The target is a response regulator from Alphaproteobacteria.

Target sequence: MNILHLRNRRILVVEDDYLIAEDLRHDLEQAGAIVVGPVPSVDKALRLLDANPAIDAAVLDVNLNGERSFPVAERLEAKAIPFLFATGYDLEDIQAQWRHVPVVTKPLQIALVARLLEQGRPA

Starting antibody Fv, numbered sequentially along each chain: VH: EVQLQESGTELVKPGASVKISCKASGYTSDVYQMHWVKQRPEQGLEWIGYIFPILGKIKYNEKFKVKATLTADQSSSTAYMQLNSLTSEDSAVYFCKRIEMTVGYTEYWGQGTTLTVSS VL: DIELTQSPSSLSASLGGKVTITCKASQDIRNALGWYQHKPGKGPRLLIHYANKLQPGIPSRFRGSGSGRDYSFSISNLEGGDIATYYCLQYSRGETFGGGTKLEIK

Co-folded model of the target and the binder:
């Protein structure tokens, strides 16, 4: 039996590296997700969030073209949308500001991403 | 909604080891950090470290890196702290603190475990 | 290692009054600071996180402020239930508690 862990889940992907974004889109779609984006910037991510109330979860790169993704994180918190940060390296200041948000080192394992995002859902 | 139950009061001899438990009940998940805090009556609170089991991540206060070992059993929703080579300086109340990895900041505290090390 | 200097170590105040507790960090902690209430026989209770964000269910008479290295916590309209020891906690790099402030109400 083939169970898709993210079946029909609308997942926003915010990632400025084209190859990483496309790899993540592929892996999420193979898990049954509907990928929203990917988008490479804070501005585009905020526009998608404002225009689309159907987003179920998000995967955020910490740094987007030299800009922190924290404004997107704040908007996701305000909308009660679960999310995680993806990073190429461990950043202590992410832990301080966003203590309750999982931070995962790239490359991402989709089974782990699915577990982390499912656990963040409101009951 | 989550409640933390710590192991009871422990009386141990110098040089021994002890393992303190912290069991979560109510709605529980696999996505959390468990922190440990030491309290001595006239010395306030000291952070020992945390474990984030789903990511396999453990971080220690350098002062406690040799003294303490943090583990967790996800199947029983229980976190553990082992304290080694006990001395009178280890006599204290030990708290567990659970940070839920959810939208919004939520933490829960145990009632504390009193450890007495006496000869 | 980041040190926190919490002042004063003890306070005595009247019902209905106001108290202020300060916490100074040895380096910039970028608002990574919490304020806790601790009563004997119970676990600590988080009142404020990220310097000024009030936890759900905590009355607005508890307030946090500050930035950089310098942080303040106040309790207005003091009630008997506020008798406790209060701690600041930095979580910018590891975690460090302040020395605590015992509050008594006369």
């Amino acid at each position: 039996m083939n169970i898709l862990h993210l079946r029909n889940r609308r997942i926003l992907v915010v990632e400025d590296d084209y190859l990483i974004a496309e790899d993540l889109r592929h892996d999420l779609e193979q898990a049954g997700a509907i990928v929203v984006g990917p988008v490479p910037s804070v501005d585009k991510a905020l526009r998608l969030l404002d225009a689309n109330p159907a987003i179920d979860a998000a995967v955020l790169d910490v740094n987007l073209n030299g800009e922190r993704s924290f404004p997107v994180a704040e908007r996701l918190e305000a909308k009660a949308i679960p999310f995680l940060f993806a990073t190429g390296y461990d950043l202590e200041d992410i832990q301080a500001q966003w203590r309750h948000v999982p931070v995962v080192t790239k490359p991402l394992q989709i089974a782990l991403v699915a577990r982390l995002l499912e656990q963040g859902r409101p009951a | 909604e989550v409640q933390l139950q710590e192991s009871g009061t422990e009386l141990v001899k110098p040089g021994a080891s002890v393992k303190i438990s912290c069991k979560a009940s109510g709605y529980t998940s696999d996505v959390y950090q468990m922190h440990w805090v030491k309290q001595r009556p006239e010395q306030g609170l000291e952070w020992i470290g945390y474990i984030f089991p789903i990511l396999g991540k453990i971080k220690y206060n350098e002062k406690f890196k040799v003294k303490a070992t943090l583990t967790a059993d996800q199947s029983s929703s229980t976190a553990y702290m082992q304290l080694n080579s006990l001395t009178s300086e280890d006599s204290a109340v030990y708290f567990c603190k659970r940070i839920e990895m959810t939208v919004g900041y939520t933490e829960y505290w145990g009632q504390g475990t009193t450890l007495t090390v006496s000869s | 290692d980041i040190e926190l200097t919490q002042s004063p170590s003890s306070l005595s105040a009247s019902l209905g009054g106001k108290v202020t507790i300060t916490c100074k960090a040895s380096q910039d902690i970028r608002n990574a600071l919490g304020w806790y209430q601790h009563k004997p026989g119970k676990g600590p209770r988080l009142l404020i996180h990220y310097a000024n964000k009030l936890q759900p269910g905590i009355p607005s008479r508890f307030r946090g402020s500050g930035s950089g290295r310098d942080y303040s916590f106040s309790i207005s309209n003091l009630e008997g239930g506020d008798i406790a020891t209060y701690y600041c906690l930095q979580y910018s790099r590891g975690e460090t508690f302040g020395g605590g402030t015992k509050l008594e109400i006369k």

All structures and effects described here come from computational prediction, not from measurement.

## Step 1: light E95W

What happens when light E95, in CDR-L3, becomes tryptophan? Predicted affinity falls sharply, and the starting design remains the parent sequence. The glutamate forms a salt bridge with target R99, which a neutral indole cannot replace. Losing that pairing may be the cause, but the variant cannot be placed reliably on the target, so its contacts are unknown.

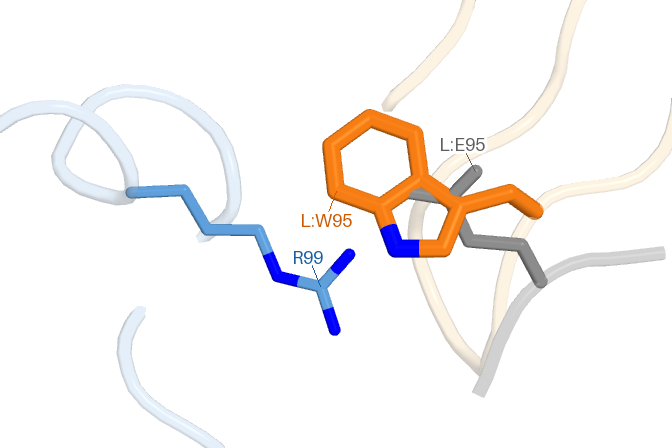
Light E95W near target R99, with the old side chain in gray, the new one in orange and target residues in blue. In every panel, a dashed line is a polar contact in that particular model; only those that persist from model to model count as bonds in the text.

## Step 2: heavy T102W

How does heavy T102W, in CDR-H3, fare? Predicted affinity rises, and the substitution joins the parent sequence. Threonine only grazes target H100 and Q119. Tryptophan lies against target P82, P102, L116, Q119 and G120 and hydrogen-bonds to the F83 backbone, while its own backbone pairs with that of target H100. The large ring probably fills a mostly nonpolar site that threonine leaves open, outweighing contacts lost by heavy I54 and V103.

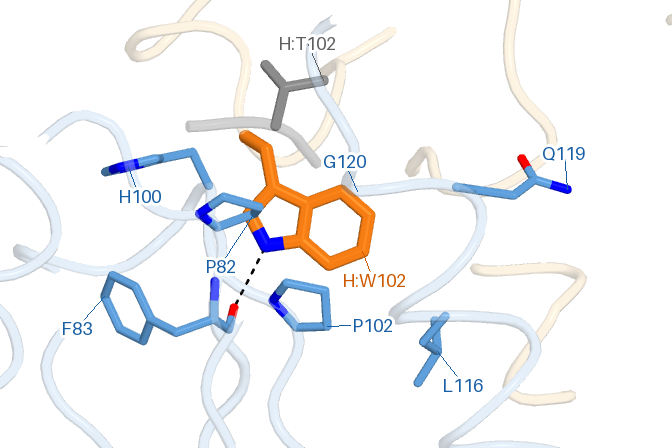
Heavy T102W with target P82, F83, H100, P102, L116, Q119 and G120.

## Step 3: heavy S29G and I54M

What comes of combining heavy S29G in CDR-H1 with heavy I54M in CDR-H2? Predicted affinity falls, so neither is kept. Serine and glycine both have little contact with target Q119. Isoleucine rests on target R115 and L116, whereas the unbranched methionine meets only L116. Poorer packing is plausible, though the two substitutions cannot be separated.

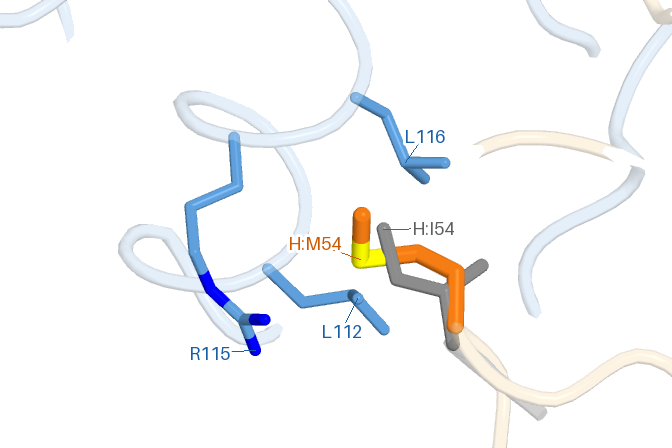
Heavy I54M with target L112, R115 and L116.

## Step 4: heavy D30W

Does heavy D30W, in CDR-H1, make a difference? Predicted affinity holds steady, and the parent sequence stands. Aspartate hydrogen-bonds to target Q119 through both side chain and backbone, while tryptophan merely brushes it. Those bonds seem to add little, perhaps because water can satisfy the same groups.

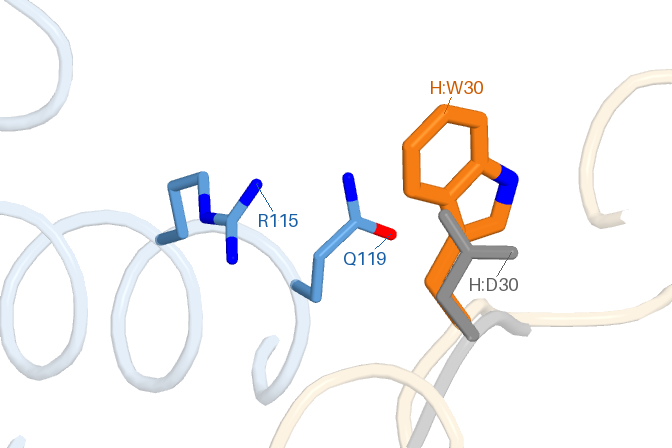
Heavy D30W with target R115 and Q119.

## Step 5: heavy G104L and light S92G

What about heavy G104L in CDR-H3 together with light S92G in CDR-L3? The pair leaves predicted affinity about level and is not kept. Heavy 104 skims target H100 as either residue, and light 92 goes from faint contact with target E92 and A96 to E92 alone. Nearby, heavy V103 gains packing as heavy W102 loses its bond to target F83. Both substituted positions appear peripheral.

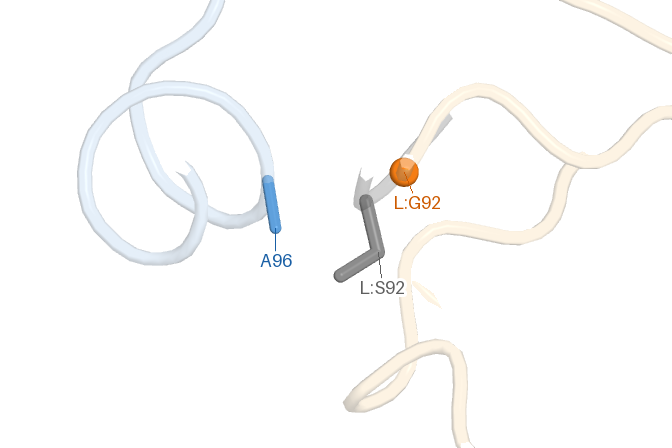
Light S92G with target A96.

## Step 6: heavy H35Y

How does the design respond to heavy H35Y in CDR-H1? Predicted affinity hardly moves, so histidine stays. The histidine scarcely reaches target R99, and the longer tyrosine hydrogen-bonds to it. An added bond need not pay, since polar groups must shed water to form it.

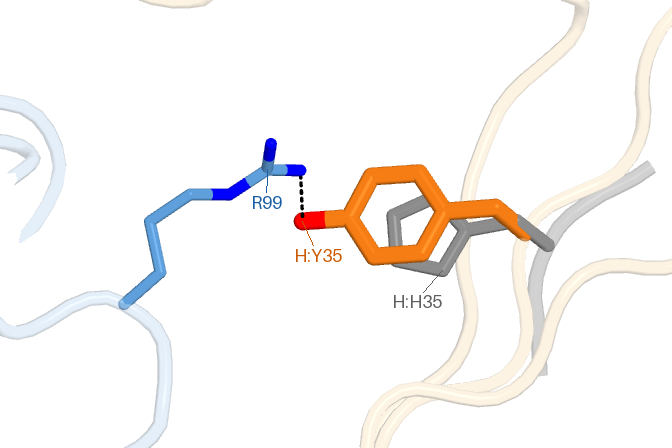
Heavy H35Y with target R99.

## Step 7: light Y91W

What does light Y91W do in CDR-L3? Predicted affinity rises sharply, and the parent sequence takes on this tryptophan. Tyrosine sits against target A96 and R99. Tryptophan keeps the R99 contact and hydrogen-bonds to the target backbone at Q95 and A96. Its broad ring and NH donor probably suit an arginine flanked by backbone carbonyls. Elsewhere, heavy G104 gains a backbone bond to target E77, while heavy W102 and Y105 lose bonds to target F83 and R99, respectively.

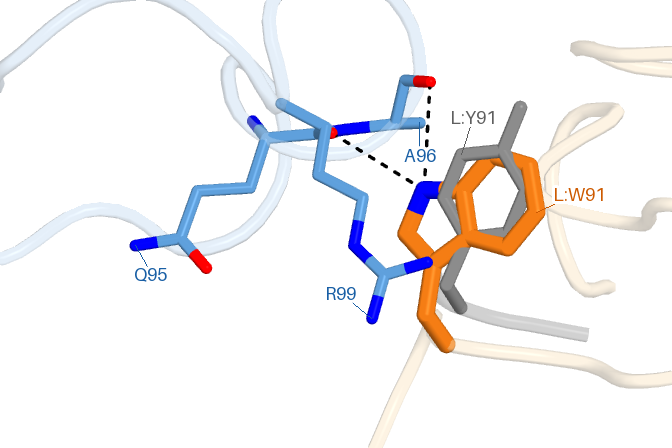
Light Y91W with target Q95, A96 and R99.

## Step 8: heavy Y105Q

What follows from heavy Y105Q in CDR-H3? There is little change in predicted affinity, and the parent sequence is retained. Tyrosine covers target R99 and H100, and the slimmer glutamine only H100. Heavy W102 and G104 also lose contacts, but heavy I99 now meets target H100 and light R30 forms a salt bridge with target D93. These shifts may cancel.

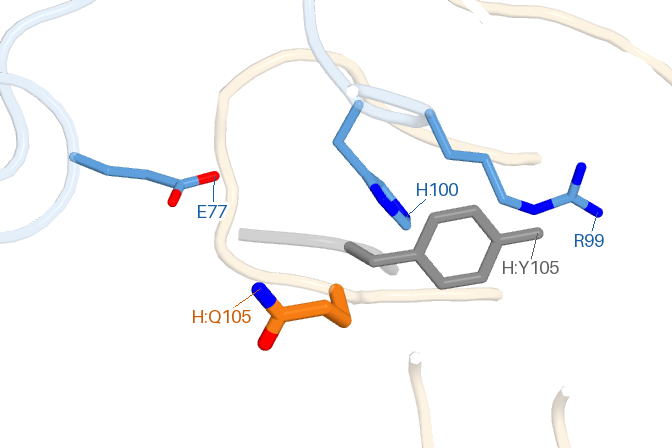
Heavy Y105Q with target E77, R99 and H100.

## Step 9: heavy G104P

What is the effect of heavy G104P in CDR-H3? Predicted affinity stays about the same, so glycine remains. Glycine's backbone hydrogen-bonds to target E77. Proline has no backbone NH to donate and instead leans on target E77 and H100, apparently an even trade.

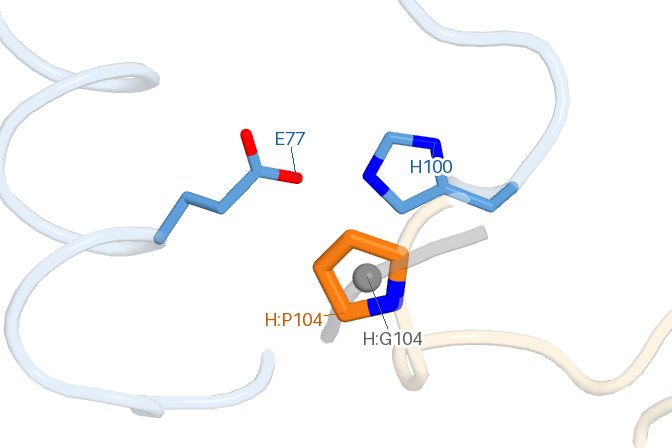
Heavy G104P with target E77 and H100.

## Step 10: heavy V103F

Does heavy V103F, also in CDR-H3, shift the result? Predicted affinity is essentially unchanged, and valine is kept. Valine touches target A80, while phenylalanine extends to P82, R121 and P122 too. The extra surface lies near the target's C-terminus, which may be too mobile to reward it.

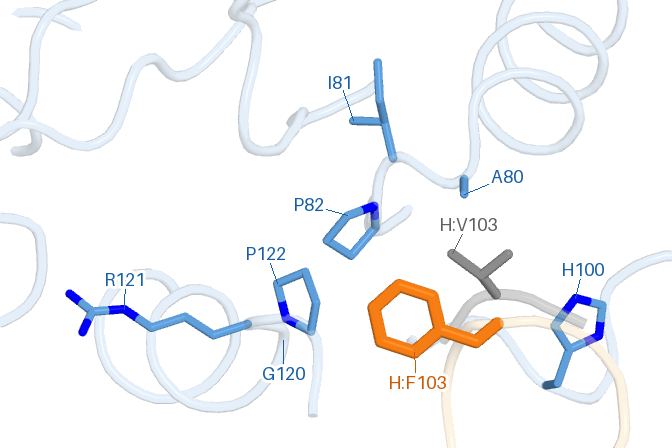
Heavy V103F with target A80, P82, R121, P122 and neighboring residues.

## Step 11: heavy I54H

How does heavy I54H play out in CDR-H2? Predicted affinity falls steeply, and the substitution is dropped. Histidine keeps isoleucine's contacts with target R115 and L116 and adds packing and a backbone hydrogen bond at L112. However, heavy W102 loses its packing on target P82, F83 and P102. A polar ring on this leucine-rich helix may shift the antibody enough to unseat the tryptophan.

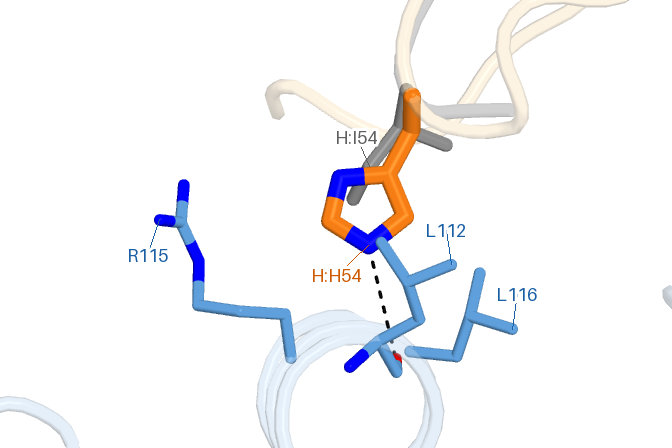
Heavy I54H with target L112, R115 and L116.

## Step 12: heavy I54P

And what does heavy I54P do at the same position? Predicted affinity falls, leaving isoleucine in the parent sequence. Proline touches target L116 but loses R115, and it may also constrain the loop. Every replacement tried here accompanies a fall, suggesting that isoleucine's branched, nonpolar shape fits this helix particularly well.

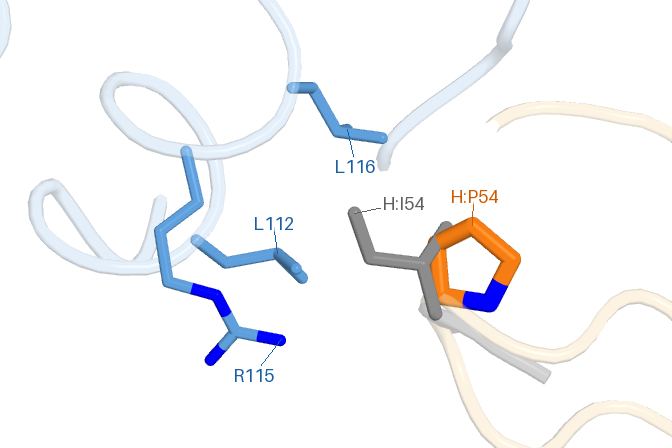
Heavy I54P with target L112, R115 and L116.

## Step 13: heavy Y105Q and light A32Q

What happens when heavy Y105Q is paired with light A32Q in CDR-L1? Predicted affinity rises, and both enter the parent sequence. Heavy Q105 again keeps target H100 and gives up R99, while light 32 contacts target A96 before and after. Elsewhere, heavy K57 gains a salt bridge with target E92, and heavy I99 and E100 engage target H100, though some other contacts lapse. Because heavy Y105Q alone is neutral, light A32Q appears to matter, by itself or in combination. Its own contacts do not reveal why.

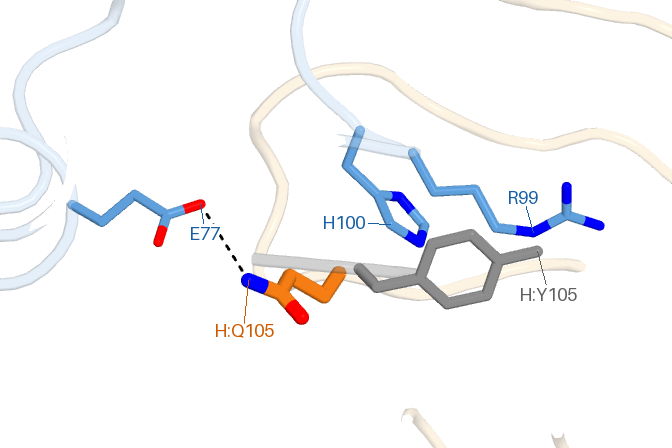
Heavy Y105Q with target E77, R99 and H100.

## Step 14: heavy M101L

What results from heavy M101L in CDR-H3? Predicted affinity falls, so methionine stays. Both residues contact target H100, V101 and P102, but with leucine the adjacent heavy W102 loses its hold on target P82 and F83. Flexible methionine probably lets the loop settle in a way that branched leucine does not.

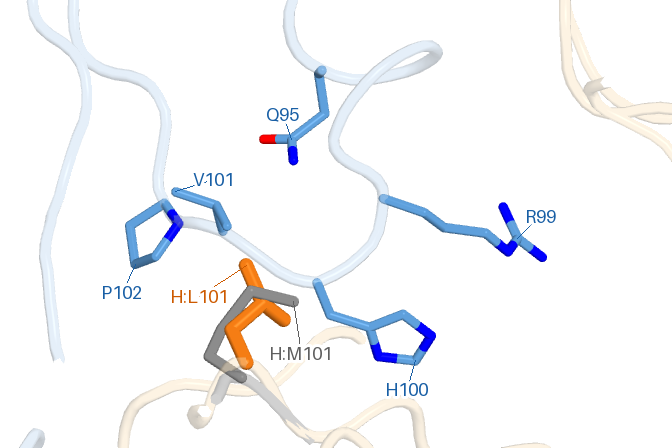
Heavy M101L with target Q95, R99, H100, V101 and P102.

## What this target wants

The best design carries heavy T102W and Y105Q with light A32Q and Y91W, and its predicted affinity is far above that of the start.

Final sequence: VH: EVQLQESGTELVKPGASVKISCKASGYTSDVYQMHWVKQRPEQGLEWIGYIFPILGKIKYNEKFKVKATLTADQSSSTAYMQLNSLTSEDSAVYFCKRIEMWVGQTEYWGQGTTLTVSS VL: DIELTQSPSSLSASLGGKVTITCKASQDIRNQLGWYQHKPGKGPRLLIHYANKLQPGIPSRFRGSGSGRDYSFSISNLEGGDIATYYCLQWSRGETFGGGTKLEIK

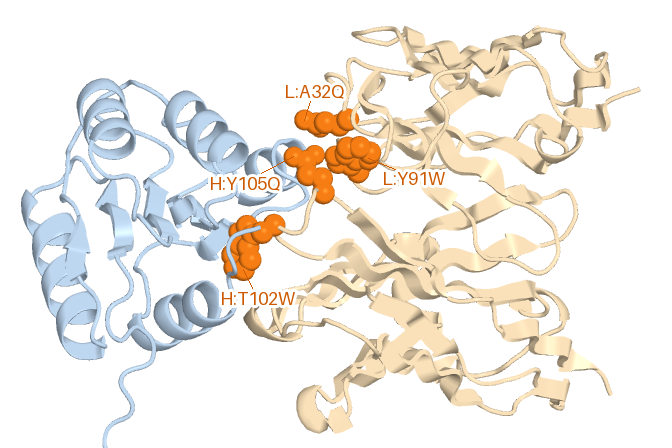
The final complex, with the target in pale blue, the binder in pale orange and the changed side chains as orange spheres.

The predictions favor tryptophan at heavy 102, against target P82, F83 and P102, and at light 91, against target A96 and R99. They also favor an acidic light 95 opposite target R99, a flexible methionine at heavy 101, and isoleucine at heavy 54 against target R115 and L116. Glutamine at light 32 is supported only alongside heavy Q105.

Larger side chains at heavy 30, 35, 103 and 104 bring no predicted gain. The changes to avoid are those that replace light E95 with bulk, put a polar ring or proline at heavy 54, or draw heavy W102 away from target P82 and F83.